Mutations in a minibinder against thioredoxin-dependent peroxiredoxin

Target, thioredoxin-dependent peroxiredoxin: MPDTQMENTATTVAPDFTLPQDGGDPVTLSALRPAPVVLFFYPRDNTPGCTTEAQGFTALKAEFEAVGAQVYGISKDSLASHAKFRDKKDLTIPLLSDEEGTTCEDFGVWKEKSMYGKTFMGIERSTFLIDGTGAIVREWRKVKVKGHVEEVLDAVKAL

Starting binder: SLRAIRLRRTIAGAKQEEMRLARRIGQLKEEIKQAKAAGDKERLKEAQEKLARVQKYLMMVKMMRLKAMKKLKAQ

All structures and binding changes described here are computational predictions, not experimental observations.

1. Mutating Glu17 to Gln in the binder's first helix gives a large predicted loss against the starting binder, which serves as the parent sequence until a mutant improves on it. Glu17 rests against target Thr18. Gln keeps nearly the same shape and removes the negative charge, but the mutant cannot be placed reliably on the target, so its contacts offer no explanation.

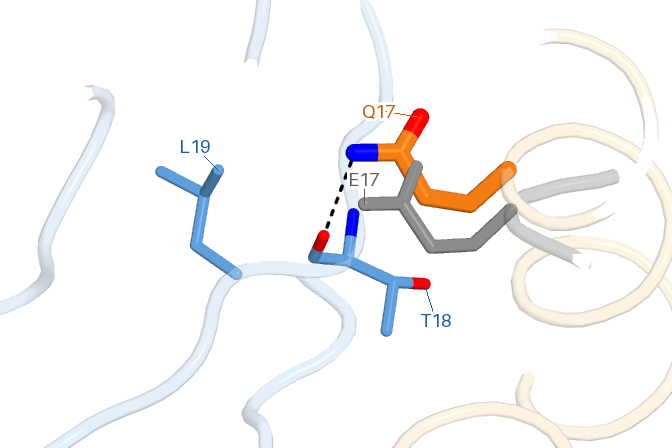
Binder Glu17 to Gln beside target Thr18 and Leu19, with the old side chain gray, the new one orange and target residues blue. Only one of the repeated predictions is pictured each time, with dashes for its possible hydrogen bonds; the text follows the consensus of the predictions, so the two can differ.

2. With Arg9 to Phe, Glu17 to Ala and Arg24 to Glu, all in the first helix, predicted binding is greatly reduced. In the parent sequence, Arg9 hydrogen-bonds to the backbone of target Ser30, Glu17 touches target Thr18, and Arg24 forms a salt bridge with target Glu100. The mutant has no dependable bound structure. Repulsion between Glu24 and target Glu100 is plausible, though any of the three mutations could be responsible.

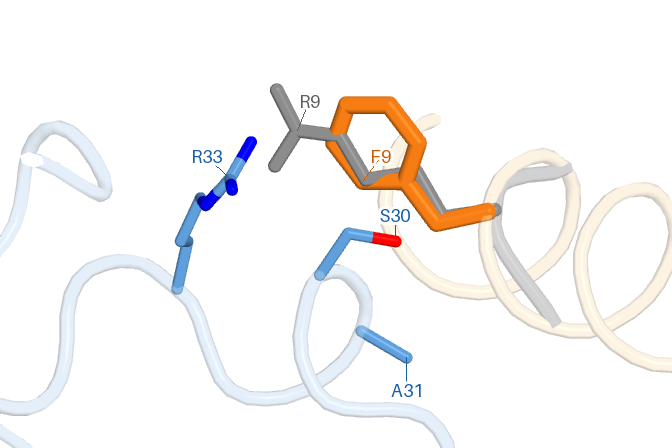
Arg9 to Phe, overlaid on the parent complex, near target Ser30, Ala31 and Arg33.

3. The combination of Leu2 to Lys, Arg6 to Gly and Arg9 to Lys is predicted to be very harmful. These N-terminal binder residues ordinarily meet target Pro34, the Arg33 backbone and the Ser30 backbone, respectively. Where the mutant sits is uncertain. Gly removes a hydrogen-bonding side chain and tends to loosen helices, which may contribute.

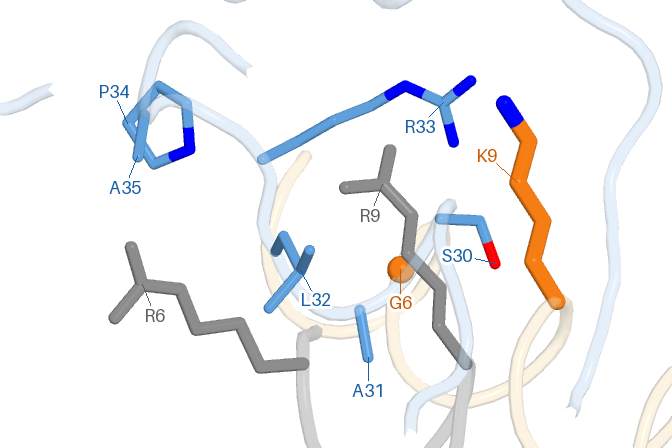
Arg9 to Lys and Arg6 to Gly beside target Ser30 through Ala35.

4. Arg6 to Leu, on its own, scores far below the parent sequence. The hydrogen bond to the backbone of target Arg33 gives way to a nonpolar contact with target Ala31. Leu suits a helix but has no side-chain donor, suggesting that packing cannot replace a hydrogen bond to this exposed backbone.

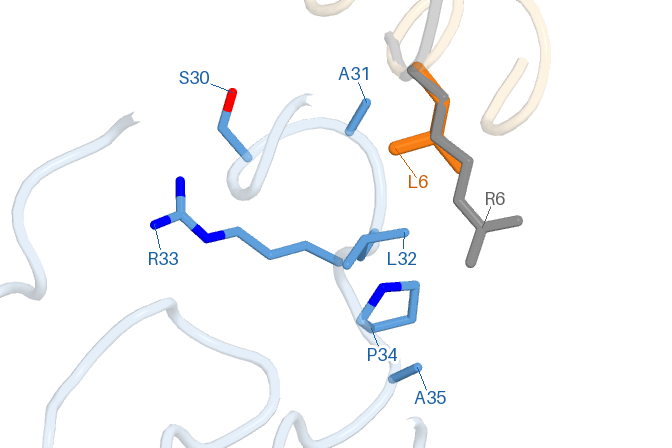
Arg6 to Leu with target Ala31, Arg33 and their neighbors.

5. Changing Gly13 to Pro sharply decreases predicted affinity. The backbone of Gly13, midway along the first helix, hydrogen-bonds to target Thr18, whereas the mutant finds no well-defined position on the target. Pro lacks an amide hydrogen and bends helices, so it probably distorts a segment that lies close against the target.

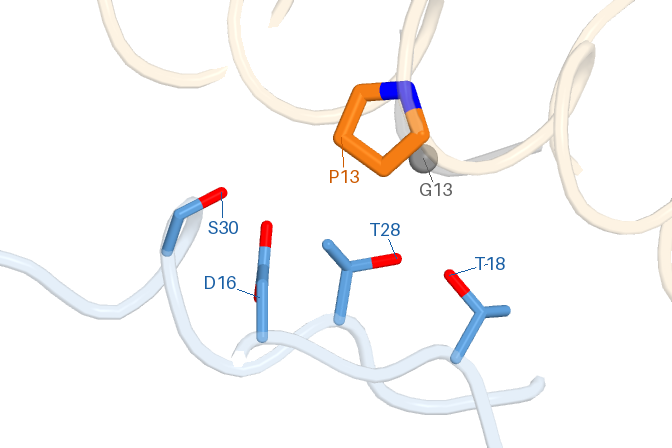
Gly13 to Pro among target Asp16, Thr18, Thr28 and Ser30.

6. Arg24 to Gln in the first helix and Met64 to Lys in the second together bring a large predicted loss. Gln cannot reproduce the salt bridge to target Glu100, and Lys puts a charge where Met lies against the nonpolar ring of target Pro26. Either could matter, and the modelled complex is too uncertain to show what replaces those contacts.

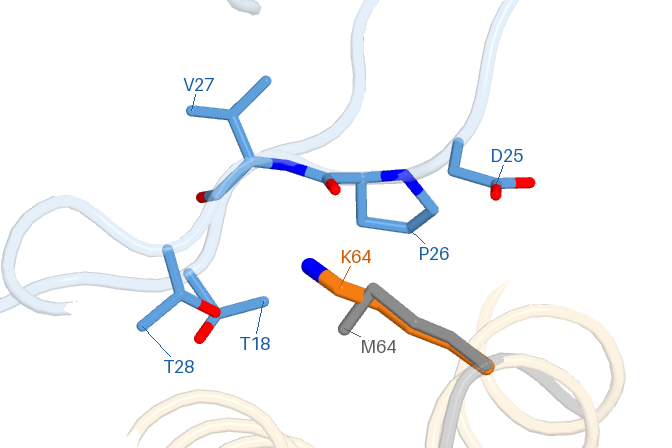
Met64 to Lys, overlaid on the parent complex, near target Thr18, Asp25 and Pro26.

7. Leu2 to His is predicted to be harmful. Leu2, at the binder's N-terminal tip, leans on target Pro34, while His makes no lasting contact with the target. The more polar ring seems a poorer partner for proline than an aliphatic side chain.

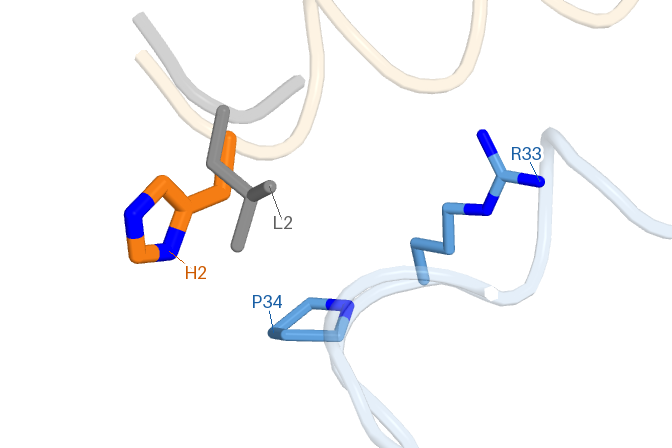
Leu2 to His beside target Arg33 and Pro34.

8. The mutant carrying Glu17 to Asp and Arg20 to Ser scores far below the parent sequence. Glu17 contacts target Thr18, and Arg20 hydrogen-bonds to the backbone of target Glu100. Both replacements are shorter and may fail to reach these partners, although there is no trustworthy placement of the mutant to confirm this.

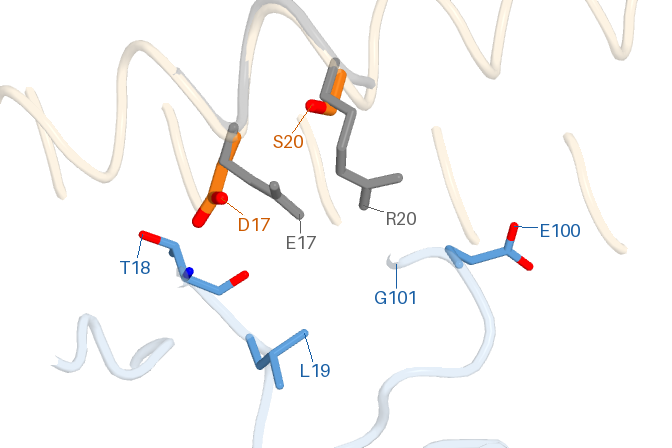
Glu17 to Asp and Arg20 to Ser, overlaid on the parent complex, near target Thr18 and Glu100.

9. With Lys50 to Arg in the second helix, predicted binding is improved. Lys50 only rests against target Glu100, but Arg forms a salt bridge with it. The charge is the same, so the benefit probably comes from the longer reach of Arg and its flat guanidinium group, which pairs well with a carboxylate. This mutant becomes the parent sequence.

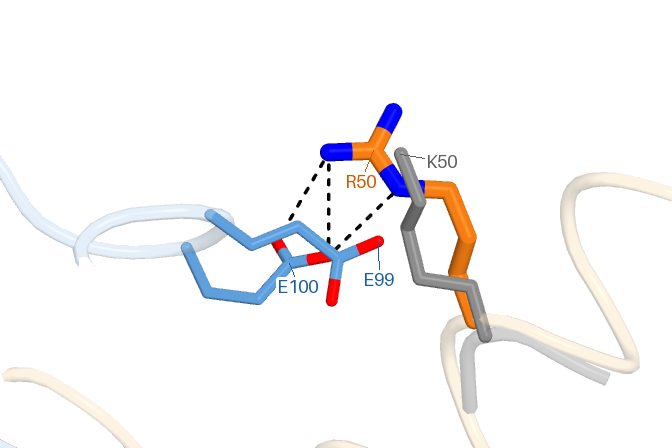
Lys50 to Arg beside target Glu99 and Glu100.

10. Gly13 to Ser gives a predicted loss. In place of the glycine backbone's bond, Ser makes its own hydrogen bond to target Thr18 and touches target Thr28, while binder Arg6 picks up a contact with target Ala31. These apparently favorable contacts do not explain the result, and the parent sequence keeps Gly13.

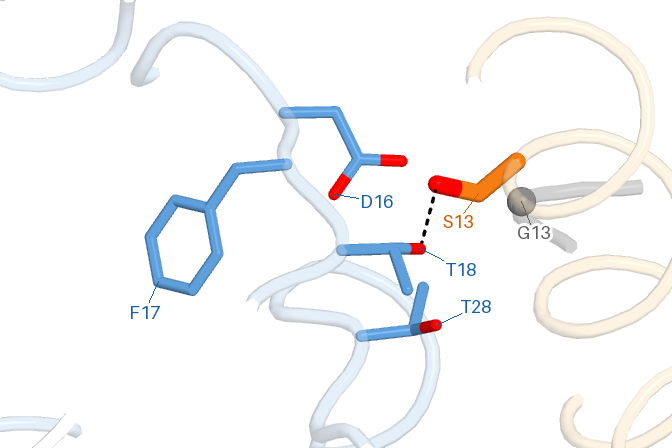
Gly13 to Ser among target Asp16, Phe17, Thr18 and Thr28.

11. Glu17 to Gln, now alongside Arg50, greatly reduces predicted binding. Gln stays against target Thr18 and adds a hydrogen bond to its backbone. On the second helix, binder Tyr57 trades target Pro26 for target Glu100, and binder Met60 meets target Leu79. This suggests a shift in how the binder sits, but does not clearly account for so large a loss.

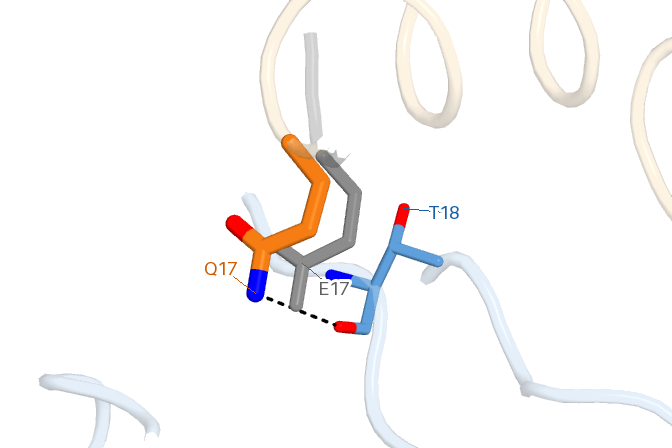
Glu17 to Gln next to target Thr18.

12. When Glu17 to Gln is paired with Met64 to Phe, predicted affinity increases. Gln17 again bonds to the backbone of target Thr18. Where Met64 reaches only target Pro26, Phe covers target Thr18, Asp25 and Pro26. Binder Arg20 exchanges its bond to the target Glu100 backbone for a salt bridge with target Asp106, and binder Arg53 gains one with target Glu100. Only Phe64 distinguishes this mutant from the previous one, so it earns the credit here, probably because its broad ring fills the patch better. Both mutations enter the parent sequence.

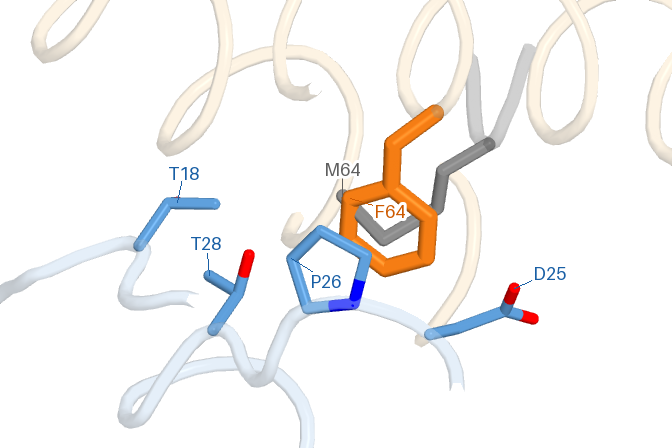
Met64 to Phe with target Thr18, Asp25, Pro26 and Thr28.

13. Arg9 to Asn, Gly13 to Ser and Leu21 to Tyr together yield a predicted gain. Asn9 keeps the hydrogen bond to the target Ser30 backbone while removing a positive charge near target Arg33. Ser13 bonds to target Thr18 and to the backbone of target Phe17 and Thr18, and binder Ala14 settles against that threonine, although Gln17 loses its bond there. Leu21 only grazes target Glu100, and Tyr brushes just as lightly over a wider area that includes target Leu19, Pro20 and Glu99. The Arg20 salt bridge to target Asp106 disappears. Less repulsion and better hydrogen bonding may both help, but no single mutation can be credited. All three are carried forward.

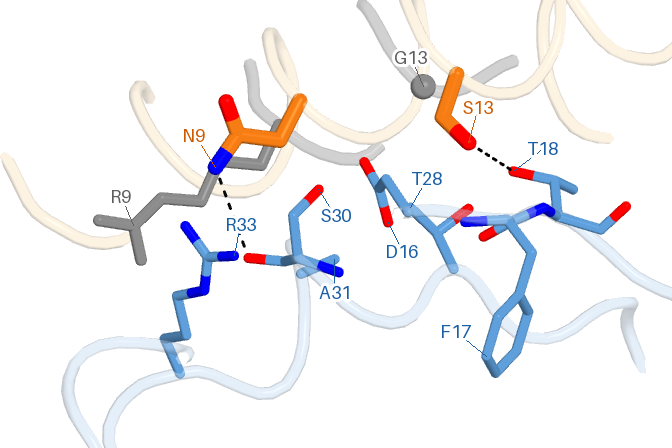
Arg9 to Asn and Gly13 to Ser near target Phe17, Thr18, Ser30 and Arg33.

14. Combining Arg6 to Gln, Tyr21 to Leu and Phe64 to Met is predicted to be very harmful. Gln6 preserves the hydrogen bonds to the backbone of target Ala31 and Arg33. Leu21, however, skims only target Glu100, Met64 retains only target Pro26, and binder Ala14 and Gln17 lose contacts with target Thr18. The contacts point toward the two missing aromatic rings, without ruling out a cost from Gln6.

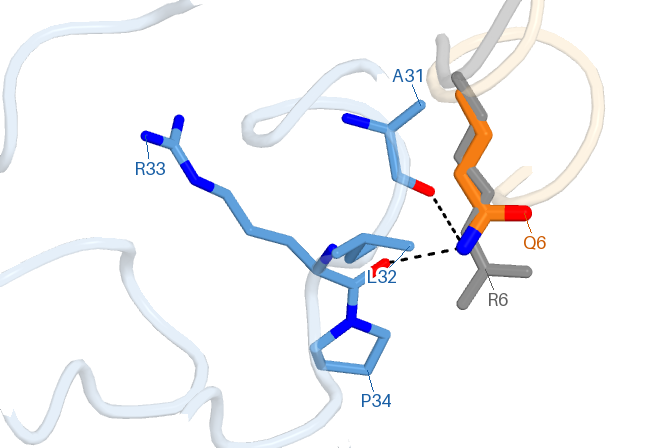
Arg6 to Gln beside target Ala31 through Pro34.

15. A mutant with Arg6 to Tyr, Arg20 to Glu and Met60 to Leu scores far below the parent sequence. Beforehand, Arg6 bonds to the target backbone at Ala31 and Arg33, Arg20 touches target Thr102, and Met60 lies against target Pro20 and Leu79. No convincing bound arrangement emerges afterward. Glu20 may be repelled by target Glu100 and Asp106, but its effect cannot be separated from the others.

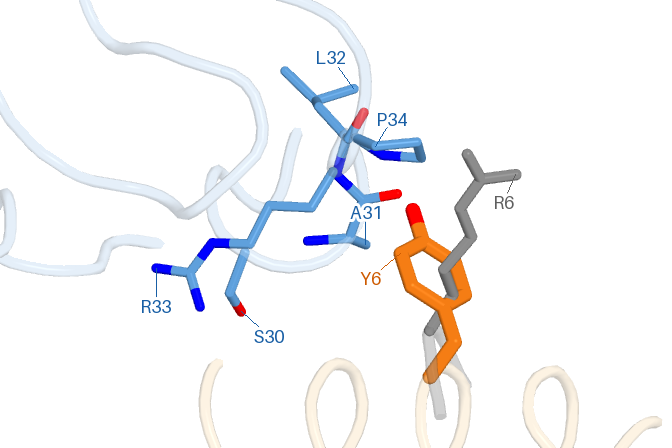
Arg6 to Tyr, overlaid on the parent complex, beside target Ser30 through Pro34.

16. Tyr21 to Gln causes a steep decrease in predicted affinity. Gln replaces the ring's glancing contacts with a hydrogen bond to the target Glu100 backbone, and binder Arg20, Arg24 and Arg53 gain contacts in the same acidic region. Meanwhile, binder Ala14 and Gln17 lose their hold on target Thr18, as in mutant 14. Tyr21 may therefore help seat the first helix against that threonine, a role for which extra polar contacts do not seem to compensate.

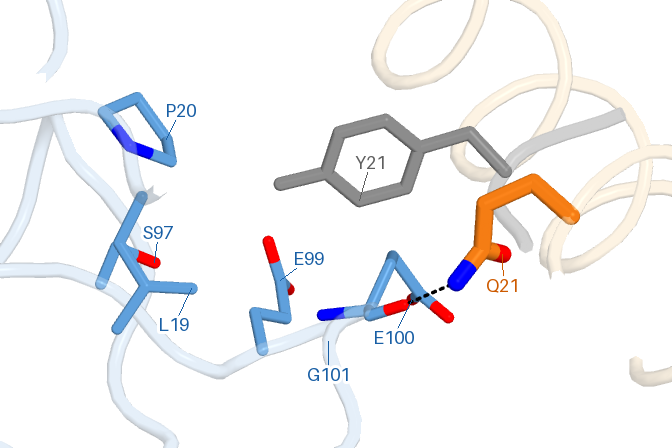
Tyr21 to Gln among target Leu19, Pro20, Ser97, Glu99 and Glu100.

17. With Ile25 to Arg and Phe64 to Tyr, predicted binding is essentially unchanged. Neither side chain at binder position 25 keeps in contact with the target. Tyr64 covers target Thr18, Asp25 and Pro26 as Phe does, and adds a hydrogen bond to the Pro26 backbone. The ring appears to matter more than the hydroxyl, though the two mutations could offset each other. Neither is carried forward.

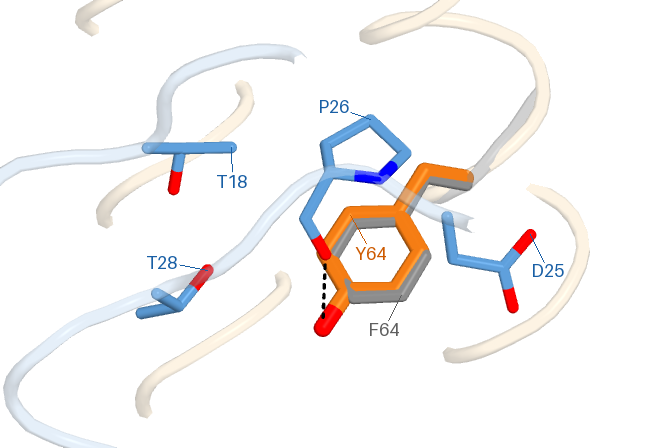
Phe64 to Tyr with target Thr18, Asp25, Pro26 and Thr28.

18. Ala14 to His together with Arg53 to Lys produces a large predicted loss. Ala14 sits against target Thr18 and hydrogen-bonds to it through the binder backbone, while Arg53 forms a salt bridge with target Glu99. His may be too bulky for the first site, and Lys may pair less well at the second. Both ideas are tentative, since the mutant's position on the target is unresolved.

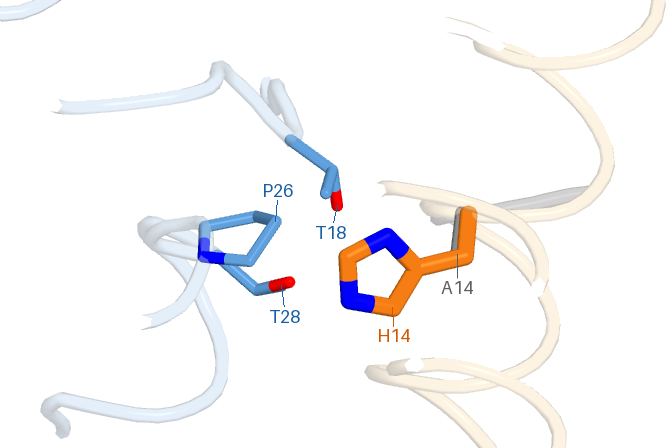
Ala14 to His, overlaid on the parent complex, near target Thr18, Pro26 and Thr28.

The best design overall is mutant 13, which carries Arg9 to Asn, Gly13 to Ser, Glu17 to Gln, Leu21 to Tyr, Lys50 to Arg and Met64 to Phe. Its predicted binding is greatly improved over the starting binder, and its interface is modelled with confidence.

Final binder: SLRAIRLRNTIASAKQQEMRYARRIGQLKEEIKQAKAAGDKERLKEAQERLARVQKYLMMVKMFRLKAMKKLKAQ

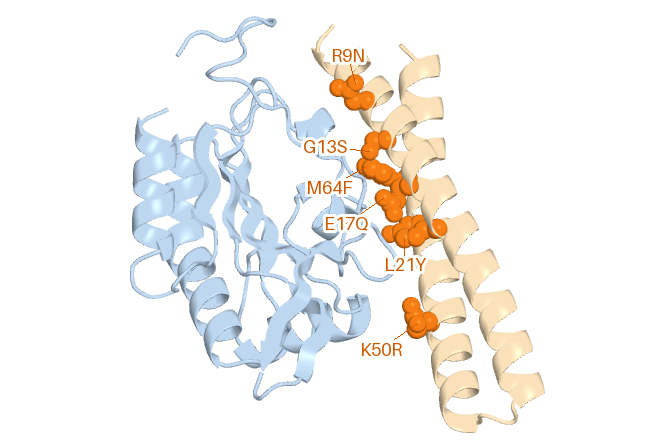
The final complex, with the target pale blue, the binder pale orange and side chains that differ from the start as orange spheres.

Against this target, the predictions favor arginines facing the acidic loop: binder Arg24 and Arg50 pair with target Glu100, and binder Arg53 with target Glu99. The advantage over Lys is isolated only at position 50. Around target Thr18, they favor a closely seated first helix with small residues at binder positions 13 and 14, apparently supported by Tyr21. Ser13 and Gln17 depend on context, since each is predicted to be harmful when introduced alone.

On the second helix, the predictions favor an aromatic ring at position 64, Phe or apparently Tyr, over target Thr18, Asp25 and Pro26. Binder Val54, Tyr57, Met60 and Val61 complete the packing surface, and Lys67 pairs with target Asp25, though none of these is tested individually. Along target Ser30 to Pro34, the preferred binder has nonpolar Leu at position 2 and side chains that donate hydrogen bonds to the target backbone, such as Arg6 and Asn9.

The predictions argue against His2, Leu6, Pro13 and Gln21 in the binder. Less directly, from combined mutants, they disfavor acidic residues at positions 20 and 24, bulk at 14 and Lys at 64. An added hydrogen bond is no assurance of a predicted gain, especially when packing against target Thr18 is lost with it.